# Fitting a minibinder to the helices of CsoR

How can a small protein cover a helical surface where greasy leucines and isoleucines lie beside charged glutamates? Burying hydrocarbon is favorable, but stripping water from a charge is costly without a partner. That is the problem posed by this site on CsoR, a copper-sensing transcriptional repressor from Veillonellaceae.

Target sequence: MNSPTQNTLSQEEEKRLLSRLNRIEGQVRGIKNMLSQERPYTEVLIQVNAVQAAMHSFTKEMLSHYIHTAVAPELGDAAPHITTELTDLIQKALR

Starting binder, 81 residues: MKWRDLYEEAYKEASPETRELLEEVKKEFEKIEKEYGDHEEVFKEFLKIVIRYLKTGEINSKRVIKQLLKILKILIETLNN

The predicted pose of the binder on its target:
Amino acid sequence: MNSPTQNTLSQEEEKRLLSRLNRIEGQVRGIKNMLSQERPYTEVLIQVNAVQAAMHSFTKEMLSHYIHTAVAPELGDAAPHITTELTDLIQKALR
Amino acid sequence: MKWRDLYEEAYKEASPETRELLEEVKKEFEKIEKEYGDHEEVFKEFLKIVIRYLKTGEINSKRVIKQLLKILKILIETLNN
Repeated sequence: MNSPTQNTLSQEEEKRLLSRLNRIEGQVRGIKNMLSQERPYTEVLIQVNAVQAAMHSFTKEMLSHYIHTAVAPELGDAAPHITTELTDLIQKALR
Repeated sequence: MKWRDLYEEAYKEASPETRELLEEVKKEFEKIEKEYGDHEEVFKEFLKIVIRYLKTGEINSKRVIKQLLKILKILIETLNN
């Protein structure tokens, strides 16, 4: 059985990530309300896209933390360069 | 230029130890392509980073390569959701 790396978020990092999830939760509830109110398809789909973008932003931050916590310690003097390049790749891919 | 072209160029000039690490990357790329389809630009940019630090010797273990590949897989999975 593998022992995957546990997250070790600082209080500030955790607060920021939880704030993103709270906003996403509110946005999802908004979509549910739009269905109940029979809002136009396009309005609902625009909000779905907003939720997707918010989830990508959360994923970017989680991956950045994973890189700095699990990968950077194994890379010695190269760590700042490699982590910067990987973070940039992730941000461009998940734009 | 495709990621396979970049791979072959790097492989040709690599030491036996570095080739072993590159083979790990190619194996995972092919597995991801089979499962999630073509992600040429992400693979190419990821491979450029890996090759750069393989050449300097700053990446020199399968453990690091596997961790980087886990990050890539999560990124690709996210792009397909």

Every structure and binding outcome here is computed, with no affinity measurement behind it. Each round makes substitutions in the baseline, the best design so far. Residues belong to the binder unless marked as the target's.

## Round 1

Problem: How does I74->Y + T78->H alter recognition of the target?

Solution: Predicted recognition worsens. In helix 4, Y74 trades isoleucine's contact with target L63 for target Y66, while H78 still meets target T59 and L94. The rings may fit less well, but neither can be blamed alone.

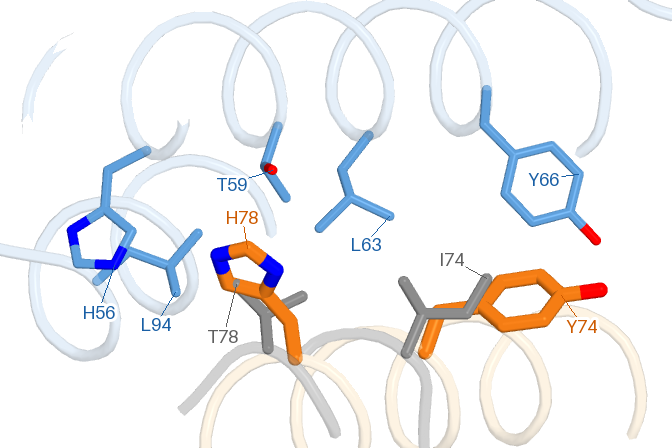
I74->Y + T78->H near target T59, L63, Y66 and L94, with old side chains gray, new ones orange and target residues blue. Only one of the repeated predictions is pictured each time, with dashes for its possible hydrogen bonds; some don't hold up in repeat predictions, and the text doesn't count them.

## Round 2

Problem: With L75->I, how would the binder fare against the baseline?

Solution: Likely on par. Leucine in helix 4 reaches target I90, A93 and L94; isoleucine retains only I90. Preserving hydrocarbon character may offset the poorer reach. The baseline stays.

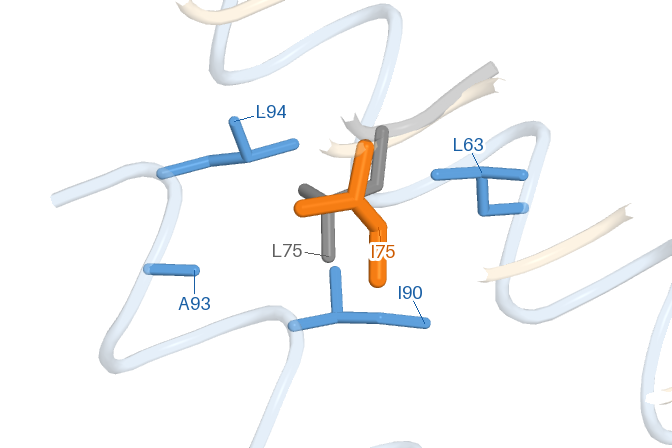
L75->I beside target I90, A93 and L94.

## Round 3

Problem: What outcome would you anticipate from R52->K?

Solution: Essentially no predicted change. Lysine keeps the salt bridge from helix 3 to target E85, so either positive side chain seems to serve.

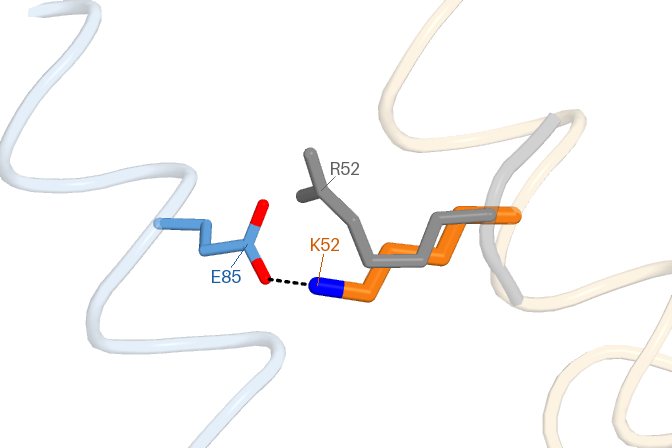
R52->K beside target E85.

## Round 4

Problem: Would dropping I59->P from the panel mean missing a better binder?

Solution: Yes, predicted binding improves, making this the new baseline. The loop residue gives up its contact with target I82, which I49 and R52 now reach. R52 also gains target H81, while Y53 loses its hydrogen bond to target E85. Proline has no steady target contact, so it may help by restricting the loop's shape.

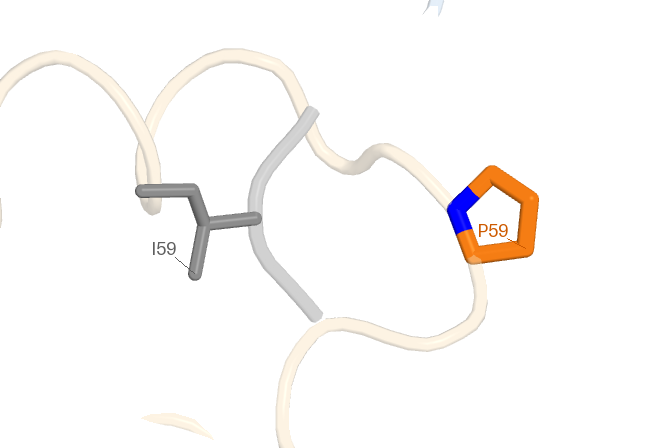
I59->P, with the old binder overlaid on the new pose and no target residue near enough to draw.

## Round 5

Problem: Following I49->K, how does the binder compare with the baseline?

Solution: It is predicted to bind far worse. Isoleucine in helix 3 nestles against target I82, E85, L86 and L89; lysine retains only E85, without a salt bridge. A charge probably suits this largely greasy patch poorly.

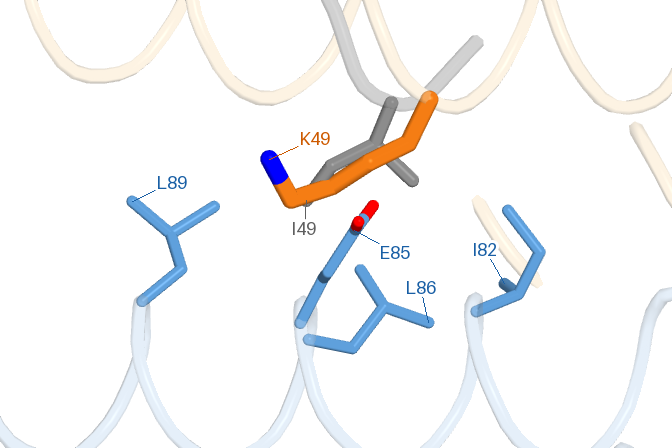
I49->K among target I82, E85, L86 and L89.

## Round 6

Problem: How does R63->I + I74->Q affect recognition?

Solution: Modelled recognition worsens. In helix 4, position 63 loses its salt bridge to target E74, and polar Q74 only grazes target L63, where isoleucine rested. Either loss could matter.

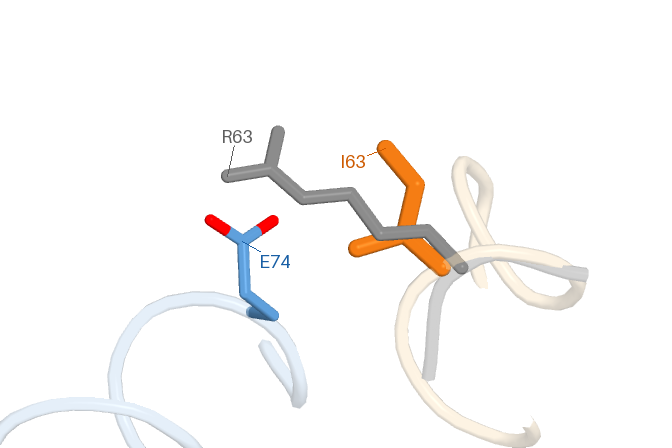
R63->I beside target E74.

## Round 7

Problem: Were the baseline, now containing P59, to carry R52->K, how would it fare?

Solution: Likely on par again. Like arginine, lysine lies along target H81 and I82 and pairs with target E85, suggesting that a long stem with a positive tip suffices.

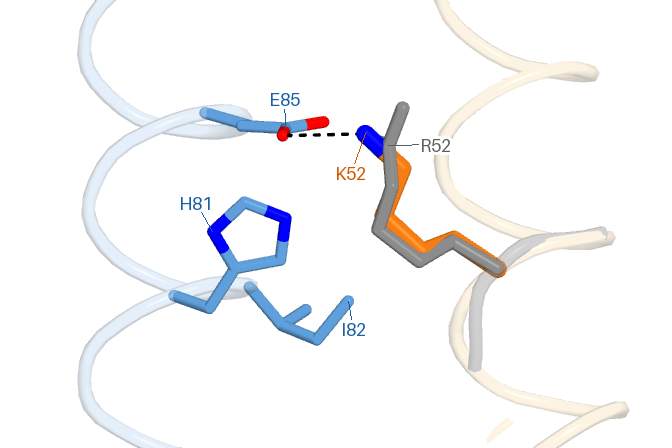
R52->K beside target H81, I82 and E85.

## Round 8

Problem: What would you expect from R63->T + L68->Y?

Solution: A large predicted decline. Threonine forfeits the salt bridge to target E74. In helix 4, Y68 presses on target V71, L75, I82 and L86, where leucine made only light contact. The ring may crowd the interface, but its effect is inseparable from the lost charge.

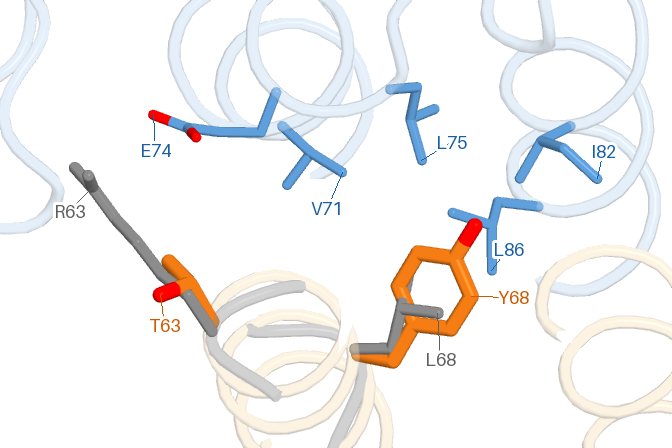
R63->T + L68->Y near target V71, E74, L75, I82 and L86.

## Round 9

Problem: Would skipping R52->S + L79->W overlook a better binder?

Solution: No, predicted binding falls sharply. Serine hydrogen-bonds to target H81 but loses target I82 and the E85 salt bridge. Late in helix 4, W79 hydrogen-bonds to the backbone of target A93 but loses leucine's contact with target L94. The new bonds apparently cannot repay the combined losses.

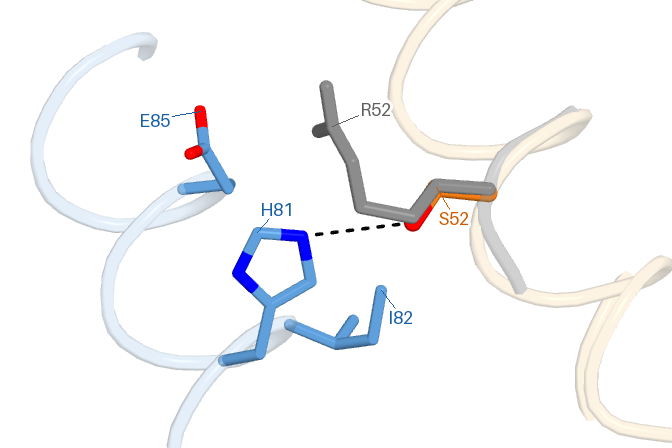
R52->S near target H81, I82 and E85.

## Round 10

Problem: After T56->K + R63->E, how does binding compare?

Solution: It is predicted to be worse. K56 in helix 3 contacts target A78 more fully than threonine does, but E63 cannot form arginine's salt bridge to target E74. That loss recurs in each declining design altered at 63, though always with another substitution.

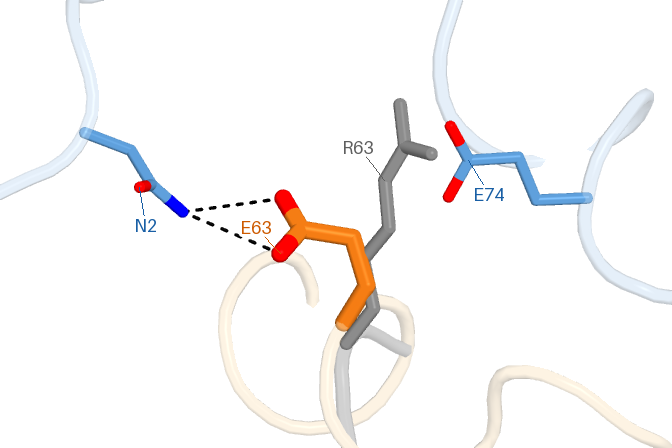
R63->E with target N2 and E74.

## Round 11

Problem: How does I71->L + L75->I alter recognition?

Solution: Predicted recognition worsens. L71 in helix 4 keeps isoleucine's partners, target Y66, I67 and L86, while position 75 shifts from target A93 and L94 to I90. Since L75->I was neutral earlier, suspicion falls on L71 or the combination, though the contacts reveal no clear cause.

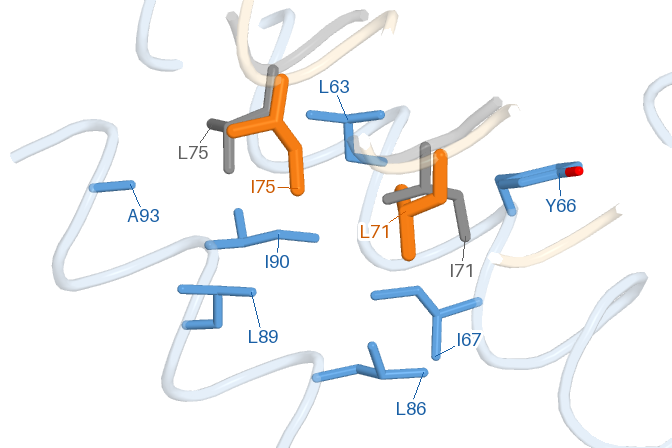
I71->L + L75->I near target Y66, I67, L86, I90 and A93.

## Round 12

Problem: With Q67->K + N81->Q, how would the binder fare?

Solution: Likely better, and both substitutions join the baseline. K67 in helix 4 keeps glutamine's contact with target V71, adding a salt bridge to target E74 and a hydrogen bond to the backbone of target A70. The terminal residue merely brushes target Q52 instead of H56. Lysine is the plausible contributor, although it is not tested alone.

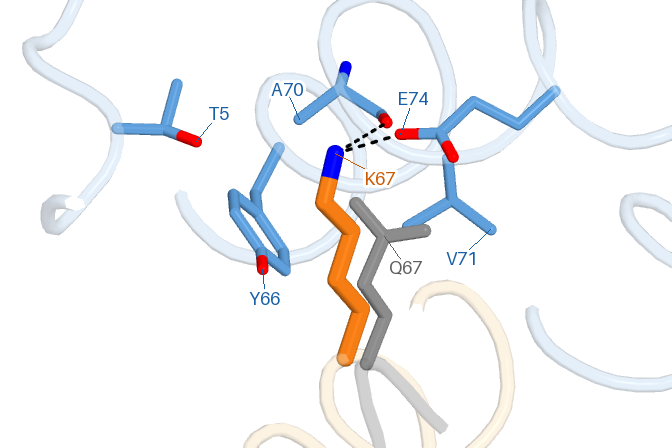
Q67->K beside target A70, V71 and E74.

## Round 13

Problem: What would you anticipate from K70->S?

Solution: Essentially no predicted change. This helix 4 lysine only skims target Y66, so serine's lack of steady contact probably costs little.

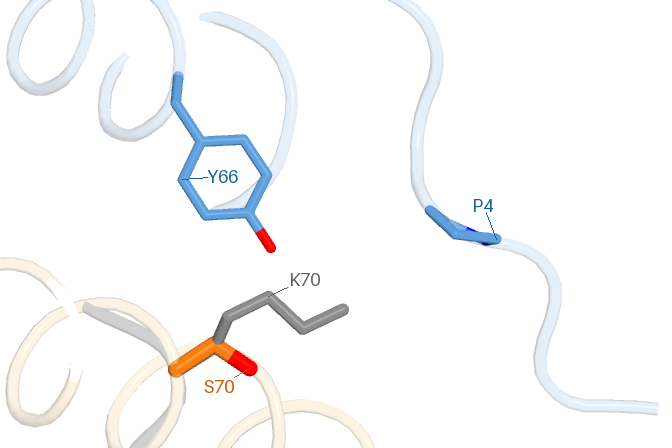
K70->S near target P4 and Y66.

## Round 14

Problem: Would omitting K66->E mean missing a better binder?

Solution: No, predicted binding is about the same. Lysine here in helix 4 has no steady target partner and glutamate just grazes target N2, which may explain why reversing the charge is tolerated.

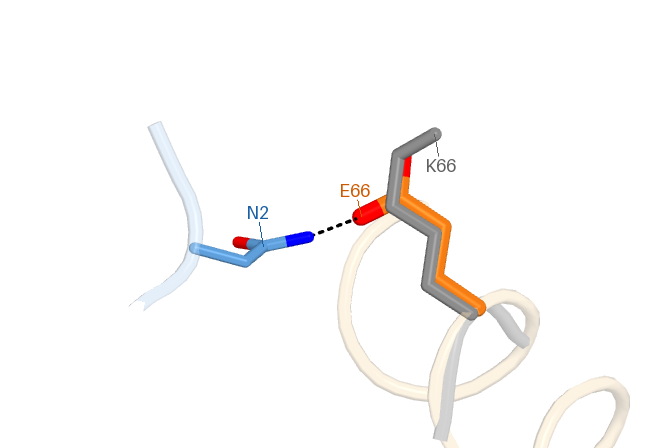
K66->E near target N2.

## Round 15

Problem: Following L75->I on the baseline containing K67, how does binding compare?

Solution: It is predicted to be comparable. Isoleucine keeps target I90 and exchanges target A93 and L94 for L89, apparently one greasy contact surface for another.

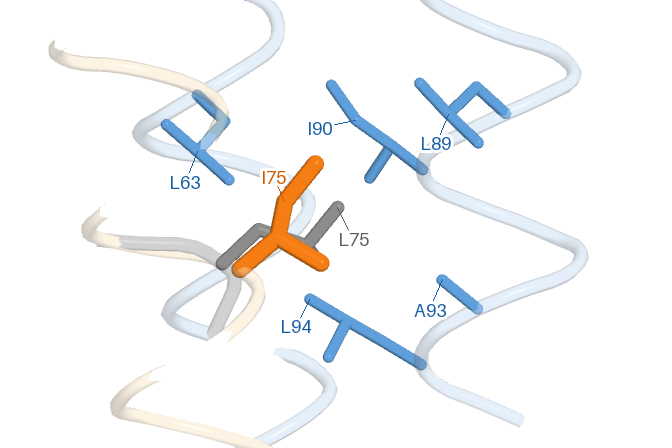
L75->I among target L89, I90, A93 and L94.

## Round 16

Problem: How does I71->W alter recognition?

Solution: Modelled recognition worsens. Tryptophan retains target Y66, I67 and L86, adds target L63, L89 and I90, and hydrogen-bonds to that L63's backbone. However, K67 loses target V71 and L75 loses target I90. The ring may displace its neighbors; given round 11, shape could matter here as well as size.

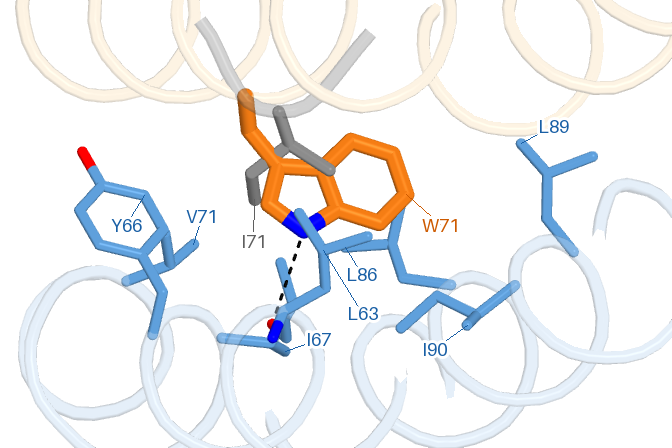
I71->W among target L63, Y66, I67, L86, L89 and I90.

## Round 17

Problem: Were the binder to carry K67->V + Q81->Y, how would it fare?

Solution: Likely far worse. Valine still touches target V71 but loses the salt bridge to target E74 and the hydrogen bond to target A70. Y81 finds no steady partner, replacing a faint contact with target Q52. This again suggests, without proving, that K67 matters.

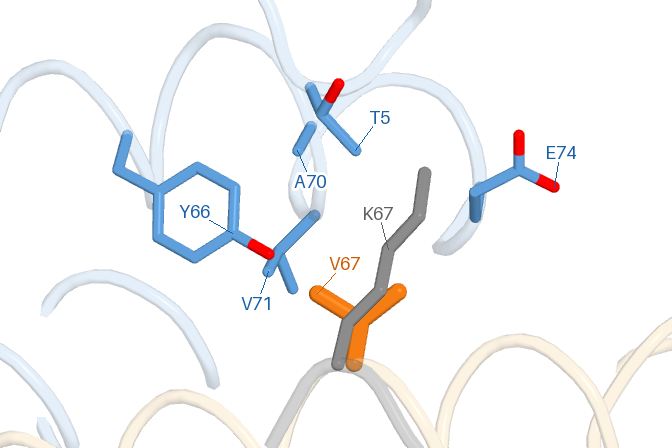
K67->V beside target A70, V71 and E74.

## Round 18

Problem: What would you expect from D5->E + L75->I?

Solution: Essentially no predicted change. Neither acid at position 5, in helix 1, has steady target contact, and I75 again settles against target L89 and I90.

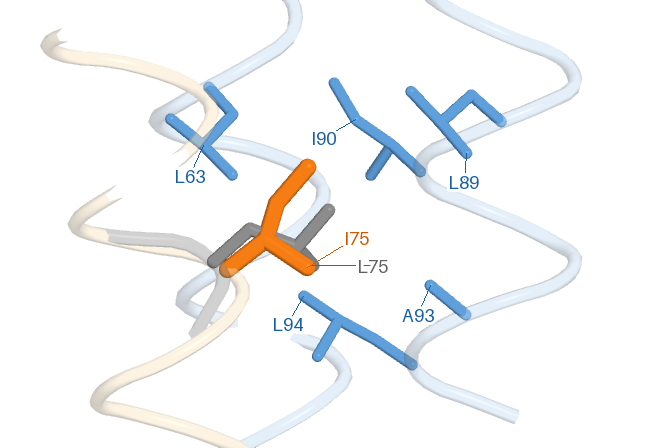
L75->I beside target L89, I90, A93 and L94.

## Round 19

Problem: Would leaving out F29->I + L75->I sacrifice a better binder?

Solution: No, predicted binding is similar. Position 29 in helix 2 has no steady target partner before or after, and I75 repeats its seemingly harmless shift from target A93 and L94 to L89.

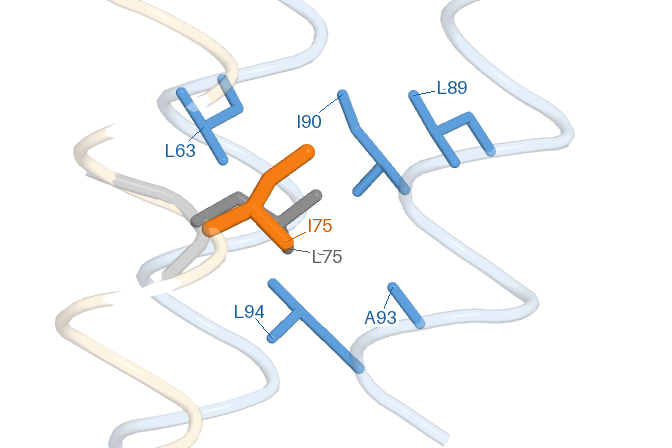
L75->I near target L89, I90, A93 and L94.

## The resulting design

The best design comes from round 12 and carries I59->P + Q67->K + N81->Q. It is predicted to bind better than the start, with a confidently modelled interface.

Final binder: MKWRDLYEEAYKEASPETRELLEEVKKEFEKIEKEYGDHEEVFKEFLKIVIRYLKTGEPNSKRVIKKLLKILKILIETLNQ

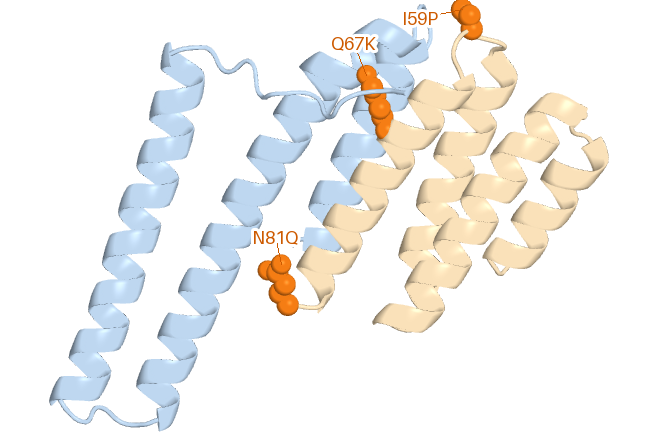
The final complex, with the target pale blue, the binder pale orange and side chains that differ from the start as orange spheres.

## What this target wants

The predictions favor a hydrocarbon center bordered by positive charges. Binder I49 covers target I82, L86 and L89, while I71 fits target Y66, I67 and L86. I74 and L79 extend the cover to target L63, A93 and L94, and position 75 accepts leucine or isoleucine near target I90.

At the edges, they favor arginine or lysine at binder position 52 for target E85, and R63 and K67 for target E74, although the evidence for those last two comes from paired substitutions. Proline is preferred to isoleucine at loop position 59, while positions 66 and 70 tolerate the changes tried.

The models argue against a positive charge at 49, tryptophan at 71 and combinations that remove the salt bridges. Larger rings at 68, 74, 78 and 79 appear only in declining pairs and deserve caution: touching more of the target does not by itself improve predicted binding.